The target is a DUF4890 domain-containing protein from Bacteroidales, and the sequence used here may be just one domain of it. Its binding site is largely helical, with loops at the edges, and mixes methionines and phenylalanines with many lysines and arginines.

Target sequence: MKTKIGILLVTICFSTVAFAQKPKERKEFSPEQMALKQAEMLKTRLQLNETQKKKVYELNLKYNKENKMLMEQMQELRKKMQELNQNKETELKGMLTPEQNAAYDMWKQDRKREMKKNFKTEKRPGTAQPRK

The starting design is a 77-residue, three-helix minibinder: SKVKEITDELEDEMEEELVNAPDPGFFADFTLPEMAQRALYRILENPDLSEEEIQEIQDEFMEAFQRALRILLEFNQ

Structure prediction before any mutation:
Amino acid sequence: MKTKIGILLVTICFSTVAFAQKPKERKEFSPEQMALKQAEMLKTRLQLNETQKKKVYELNLKYNKENKMLMEQMQELRKKMQELNQNKETELKGMLTPEQNAAYDMWKQDRKREMKKNFKTEKRPGTAQPRK
Amino acid sequence: SKVKEITDELEDEMEEELVNAPDPGFFADFTLPEMAQRALYRILENPDLSEEEIQEIQDEFMEAFQRALRILLEFNQ
């Protein structure tokens, strides 16, 4: 089961341009850099000749650019959703007394703390060796 | 090891994304693609990783995502 899920994730990572939005300060690969790295990995795995490597590079570059355009649309939608959530919180806090605002902030902090605690304590140890 | 360094970094990032997620749908639809890209970049930055090491990173990433999503669903009941 985990192997099938891992294979799906690898396919997503290598087959689609990783269009996940990145903060401005994170390392990014251009569509060209990504296509080069993808072609090098395939050359090694499949023993491609140079002609095949070039064709694979051009294929990856084409789809990396198309995926980038789709991710720009998703990024715009994400921005609008973030703005909506921020506006909602502002309006909510405007409806609250100072005491209710303090309780809201405490509730948010308690929730974050408890989620962090559960995330660390619910980690499964040693998932690298699947049982046969 | 390089695998442990990568998986520890991805684990920390997943925790941060979990506590800042507004709801489970946002987490699954927008956060997962971003985290998958981060995992991919770390793999590509380390071309010496074996297929087994890459699989281990992906298995650990998926476990962490599923764990975070489960927790978020519980807290949004």

Every structure and every change in binding below is predicted, not measured. Each variant makes several substitutions in the binder and is compared with the current lead, the best design up to that point.

## Variant 1

Is it true that L18R, M35L and L44V change binding very little? No, predicted binding deteriorates sharply, and no reliable pose emerges.

In the starting design, Leu18 on helix 1 lies against the target's Met115 and Phe119, while Leu44 on helix 2 meets its Phe29 and Lys37. The binder's Met35 has no steady partner. Putting arginine into the greasy patch around position 18 is a plausible cause.

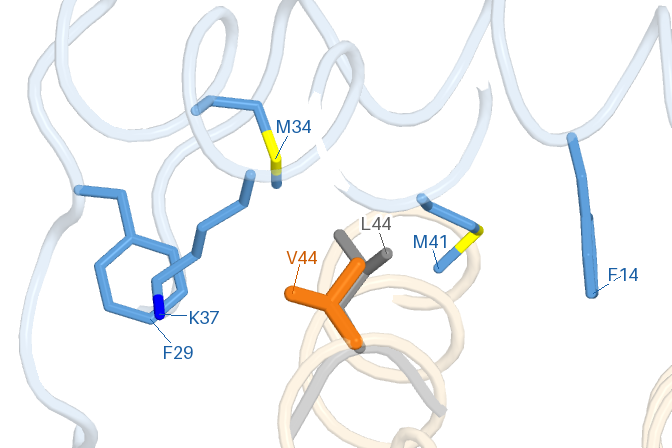
L44V near the target's Phe29 and Lys37, with the old side chain gray, the new one orange and target residues blue. The close-ups each come from a single predicted structure, whose polar contacts are dashed; a bond that most other predictions lack is treated as absent in the text.

## Variant 2

Do D29R, E51Q and A64E favour or disfavour binding? Neither, by prediction.

Neutral Gln51 gives up helix 3's salt bridge to the target's Arg45, and positions 29 and 64 only graze the target, before and after. New bridges from the binder's Glu11 and Glu45 to the target's Lys123 and Arg26 may compensate.

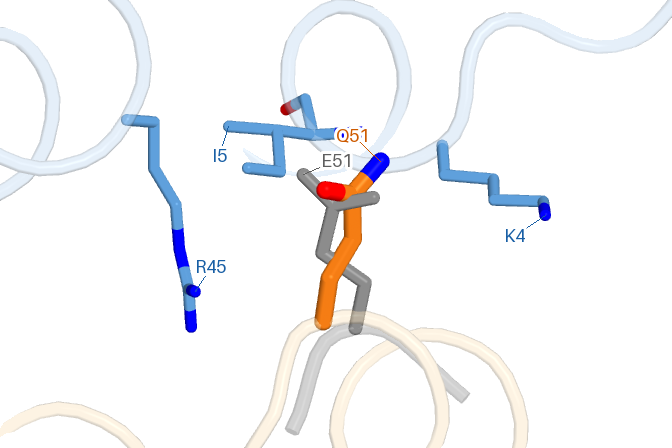
E51Q beside the target's Arg45.

## Variant 3

Is binding preserved with E34D, D59N and E63K? Yes, it is expected to be essentially unchanged.

The shorter Asp34 loses the salt bridge to the target's Arg78, and Lys63 drops a hydrogen bond to the backbone of its Arg124. Position 59 has no steady contact either way. Both lost links appear dispensable here.

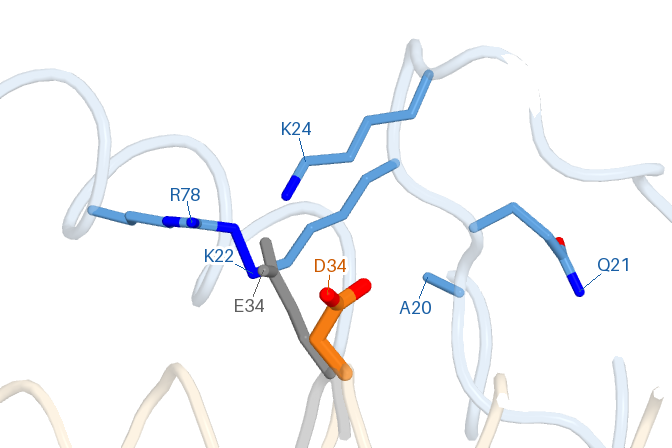
E34D with the target's Lys22, Lys24 and Arg78.

## Variant 4

Do E15F, L40W, I54W and R67E help or harm? They harm predicted binding.

Phe15 and the tryptophans add packing, the latter against the target's Phe14 and Met41. But position 15 loses its salt bridge to the target's Lys120, and Glu67 lacks arginine's hydrogen bond to the Phe119 backbone. The extra bulk apparently cannot make up for those polar links.

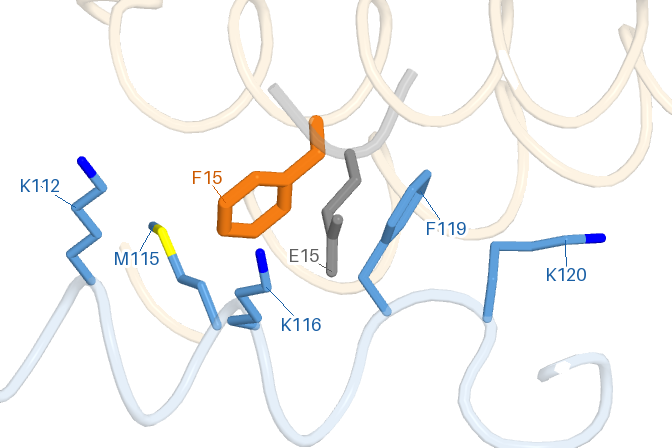
E15F among the target's Lys116, Phe119 and Lys120.

## Variant 5

Would the binder do better or worse after A36V and I71N? Worse, the prediction says.

Ile71 on helix 3 nestles among the target's Met115, Asn118, Phe119 and Glu122. Asparagine keeps only Met115, adding a hydrogen bond to its backbone. Val36 picks up the target's Phe14 and Val17, so lost hydrophobic packing at 71 is the likelier problem.

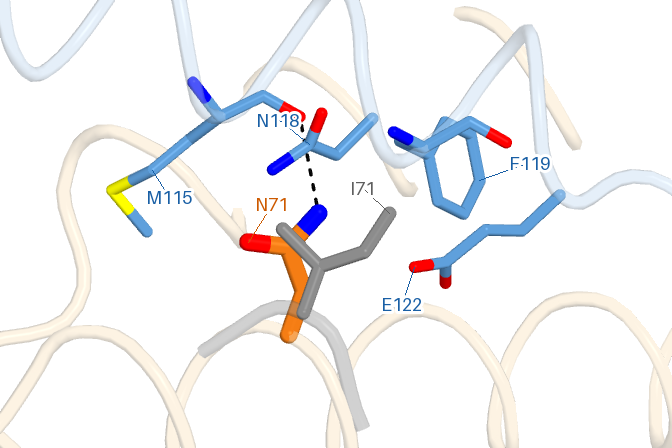
I71N with the target's Met115, Asn118, Phe119 and Glu122.

## Variant 6

Is it true that L44V and E45P make very little difference? Yes, computed binding stays about the same.

The pose shifts, Val44 trades the target's Phe29 and Lys37 for Met34, and Pro45 lets go of its Lys27. Valine is tolerated here, which suggests it was not the main trouble in variant 1.

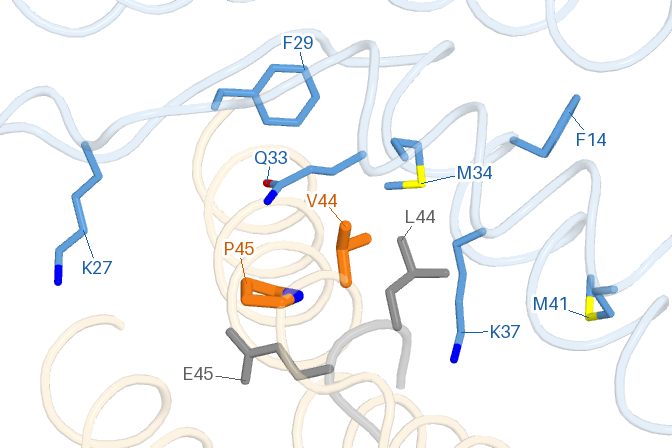
L44V and E45P near the target's Lys27, Phe29, Met34 and Lys37.

## Variant 7

Is binding favoured or disfavoured by L40R and A68L? It is predicted to be disfavoured, and the pose becomes uncertain.

In the lead, Leu40 touches the target's Phe14 and little Ala68 sits against its Phe119. Leucine may crowd that ring, or arginine may suit the basic target poorly.

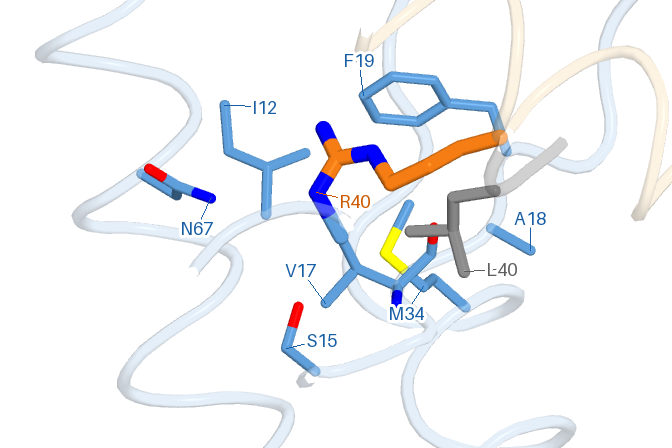
L40R near the target's Val17, Phe19 and Met34.

## Variant 8

Does binding survive Y41N and Q58E? Yes, it is essentially preserved in the model.

Tyr41 covers the target's Glu28, Phe29 and Met34, whereas the smaller asparagine reaches only Phe29. Position 58 stays on the target's Val10. A large ring at 41 seems optional in this design.

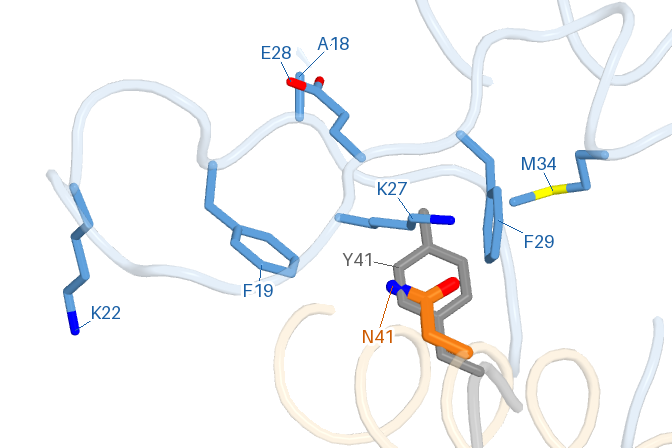
Y41N beside the target's Glu28, Phe29 and Met34.

## Variant 9

Put plainly, do F26Y, F30L and E51D help or harm? They help predicted binding, and this variant becomes the current lead.

At the start of helix 2, Tyr26 keeps phenylalanine's packing on the target's Arg78 and Met81 and adds hydrogen bonds to Arg78 and Gln82. Leu30 holds the target's Arg78 and Met81 but loses Leu77, and Asp51 retains the bridge to its Arg45. Tyrosine's hydroxyl is an appealing explanation, though it is not tested alone.

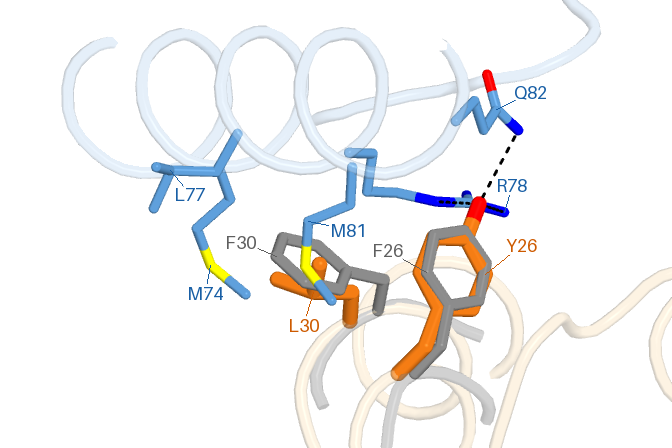
F30L and F26Y against the target's Leu77, Arg78, Met81 and Gln82.

## Variant 10

Will binding be better or worse with P22L, Q37I and R38D? Much worse, by prediction, with no convincing pose.

The lead's Pro22, in a loop, rests on the target's Asn85, and its Gln37 hydrogen-bonds to the target backbone at Val17, Phe19 and Ala20. Isoleucine's side chain cannot do that, and losing proline may loosen the loop. Asp38 should ease repulsion from the target's Lys22 and Arg26, but any benefit is swamped.

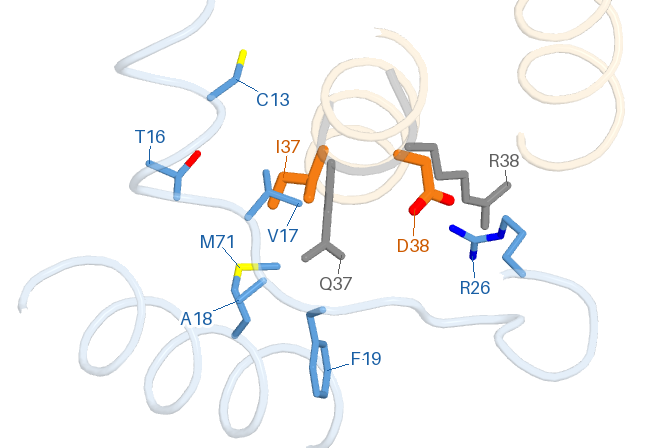
Q37I and R38D, laid onto the lead's pose, near the target's Val17, Phe19 and Arg26.

## Variant 11

Is it true that M14F, Y41L, R67Y and I71E barely affect binding? No, predicted binding falls steeply and the complex cannot be placed reliably.

The binder's Met14, Arg67 and Ile71 all touch the target's Phe119, so its surroundings are rebuilt at once. Glu71 would also bring a negative charge near the target's Glu122. Those changes look more suspect than replacing Tyr41, which lies on the target's Phe29 and Met34.

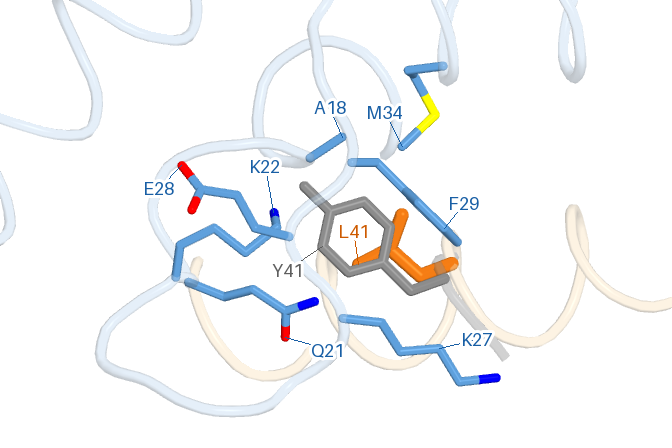
Y41L near the target's Phe29 and Met34.

## Variant 12

Do A36E, L40Q, E45D and E63I work for or against binding? They are predicted to favour it, and all carry forward into a new lead.

The pose shifts. Asp45 adds the target's Lys27 to its Phe29 contact, Gln40 only brushes the target, and Glu36 and Ile63 have no steady partners. Elsewhere, the binder's Asp8 bridges to the target's Lys123 and its Glu34 hydrogen-bonds to Gln75. The gain may come from this reseating.

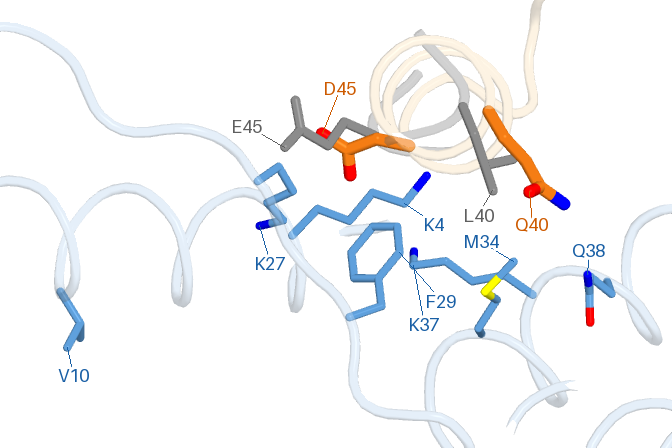
L40Q and E45D with the target's Lys27, Phe29, Met34 and Gln38.

## Variant 13

Is binding preserved after L30M, L44W and I71W? No, it is predicted to drop greatly, leaving no dependable pose.

All three positions are already packed in the lead: Leu30 on the target's Leu77 and Arg78, Leu44 on its Lys37, Gln38 and Met41, and Ile71 around its Phe119. The tryptophans probably need more room than these sites offer.

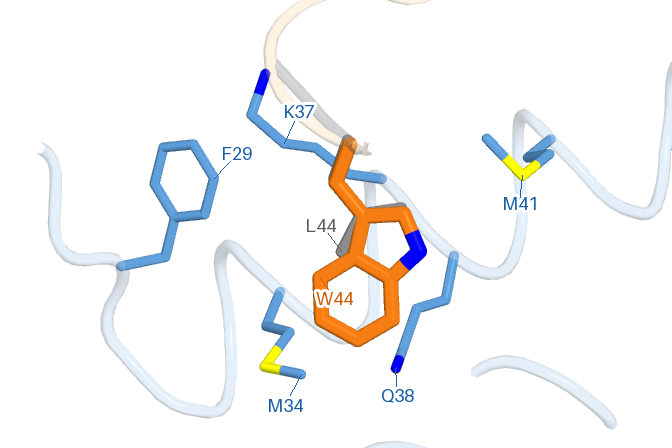
L44W, laid onto the lead's pose, beside the target's Lys37, Gln38 and Met41.

## Variant 14

Are E13D, T31D, P33Y and D51Y a help or a harm? A large harm to predicted binding, with the pose unresolved.

The lead's compact Pro33 sits on the target's Met74, where tyrosine may not fit. Positions 13 and 31 hardly reach the target. Tyr51 cannot form the salt bridge to the target's Arg45, although variant 2 managed without it.

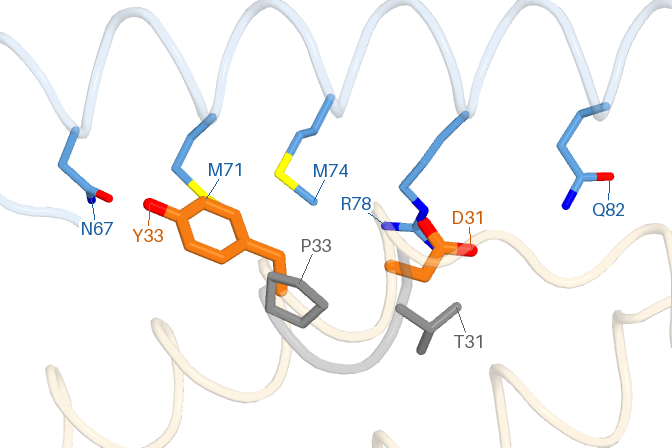
P33Y and T31D, laid onto the lead's pose, near the target's Met74 and Arg78.

## Variant 15

Would the binder bind better or worse after M14I and F61L? Better, in the prediction, so this becomes the current lead.

Ile14 touches the target's Phe119 just as methionine did, and position 61 has no steady target contact, so local contacts don't explain the gain. Altered packing within the binder may be behind a shift in pose: its Leu30 backbone and Thr31 now hydrogen-bond to the target's Arg78, while Tyr26 loses that bond.

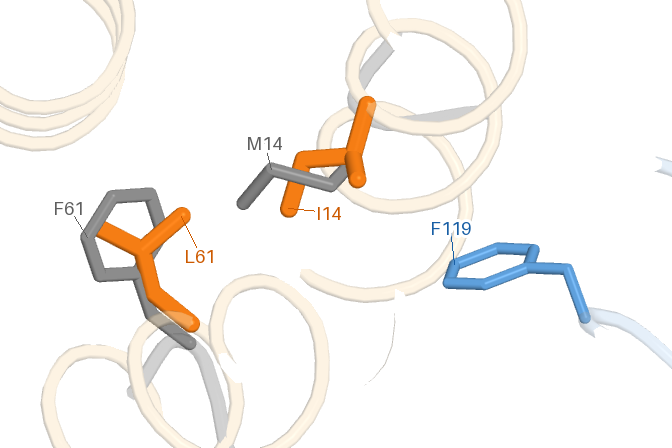
M14I and F61L with the target's Phe119.

## Variant 16

Is it true that D45H and E74M leave binding much as it was? No, predicted binding deteriorates badly.

His45 keeps the target's Phe29 but loses Lys27. Met74 removes a like-charge pairing with the target's Glu122, yet hardly touches anything. Farther off, the binder's Asn20 and Pro22 lose the target's Gln82. These changes don't readily account for so large a drop.

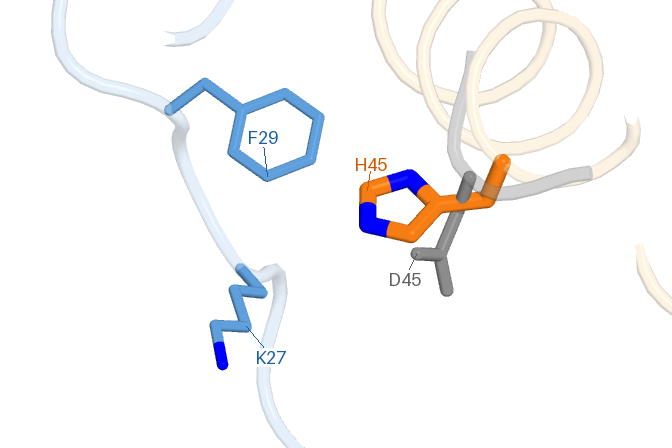
D45H beside the target's Lys27 and Phe29.

## Variant 17

Do P33V, E60K and R70Q favour or disfavour binding? They disfavour it, as modelled.

Val33 adds the target's Met71 to its Met74 contact, and position 60 has no steady partner. However, Gln70 loses the salt bridge to the target's Glu122, and the binder's Leu30 and Thr31 no longer hydrogen-bond to Arg78. Those losses probably outweigh the added packing.

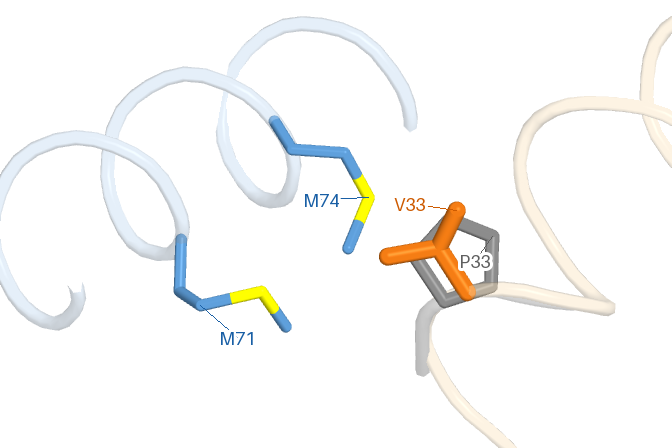
P33V against the target's Met71 and Met74.

## Variant 18

Does binding hold up with L18W and A64F? No, it is predicted to be far weaker, and no trustworthy pose is found.

The lead's Leu18 fits against the target's Met115 and Phe119, and Ala64 just grazes Phe119. Large rings at both spots may overfill the space. Together with variant 1, this suggests position 18 needs moderate size as well as hydrophobicity.

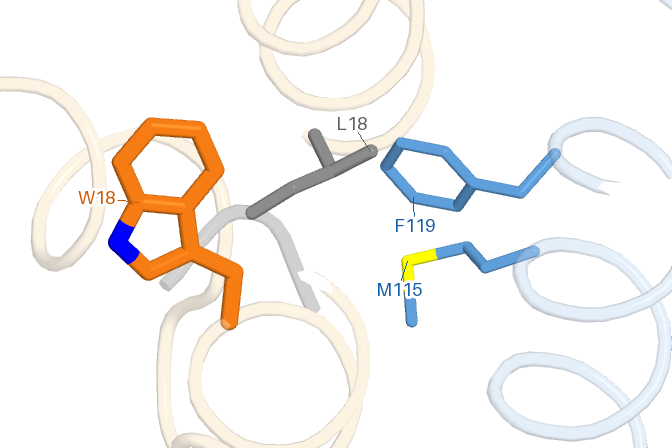
L18W with the target's Met115 and Phe119.

## Variant 19

Do E13T, R38K, Y41F and I54V help or harm? They harm predicted binding greatly.

Phe41 keeps the target's Phe29 and Met34 but loses Glu28, Lys38 remains near its like-charged Arg26, and positions 13 and 54 make little contact. The binder's Asn20 and Pro22 again lose the target's Gln82. The mild local changes leave the size of the loss unexplained.

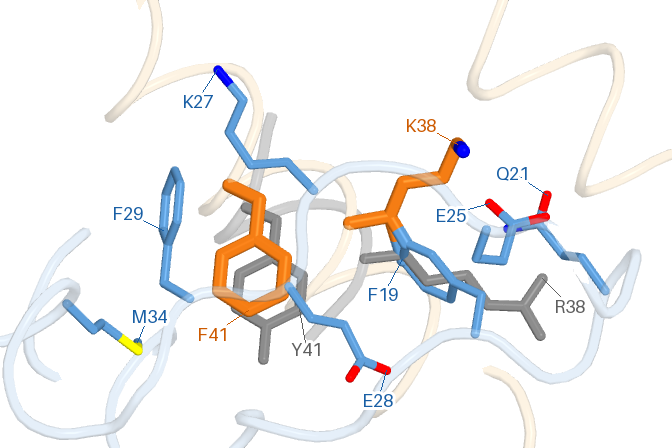
Y41F and R38K near the target's Phe19, Glu28, Phe29 and Met34.

## What this target wants

The best design overall is variant 15, which carries M14I, F26Y, F30L, A36E, L40Q, E45D, E51D, F61L and E63I. It has a confidently modelled interface and is predicted to bind far better than the start.

Final sequence: SKVKEITDELEDEIEEELVNAPDPGYFADLTLPEMEQRAQYRILDNPDLSDEEIQEIQDELMIAFQRALRILLEFNQ

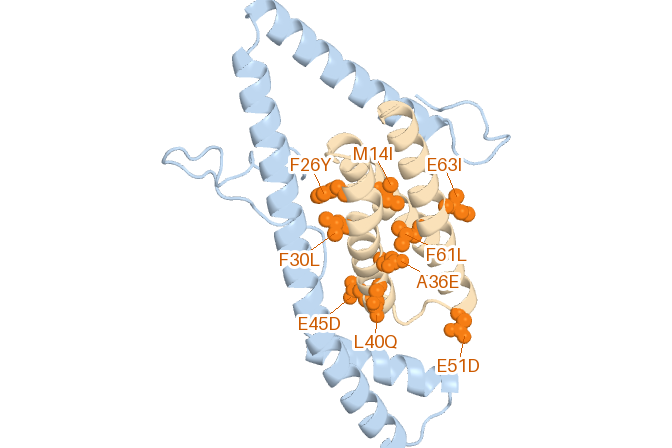
The final complex, with the target pale blue, the binder pale orange and side chains that differ from the start as orange spheres.

Because substitutions came in groups, the lessons for single positions are inferences. Above all, the predictions favour a snug hydrophobic collar around the target's Met115 and Phe119: medium aliphatic side chains at binder positions 14, 18 and 71, with small alanines at 64 and 68. Around it, the binder's Glu15 and Arg70 pair with the target's Lys120 and Glu122, and Arg67 bonds to the Phe119 backbone.

Along the target's Met74 to Gln82 stretch, the predictions favour compact packing with hydrogen bonding, supplied by the binder's Pro22, Tyr26, Leu30, Thr31 and Pro33. Near the target's Phe29, Met34 and Lys37, the best design uses Tyr41, Leu44 and Asp45, though this region accepted smaller residues early on.

The predictions argue against polar or charged residues at binder positions 18 and 71, and against large rings where the packing is already close. Every variant that introduced tryptophan fared worse, even when it added contacts.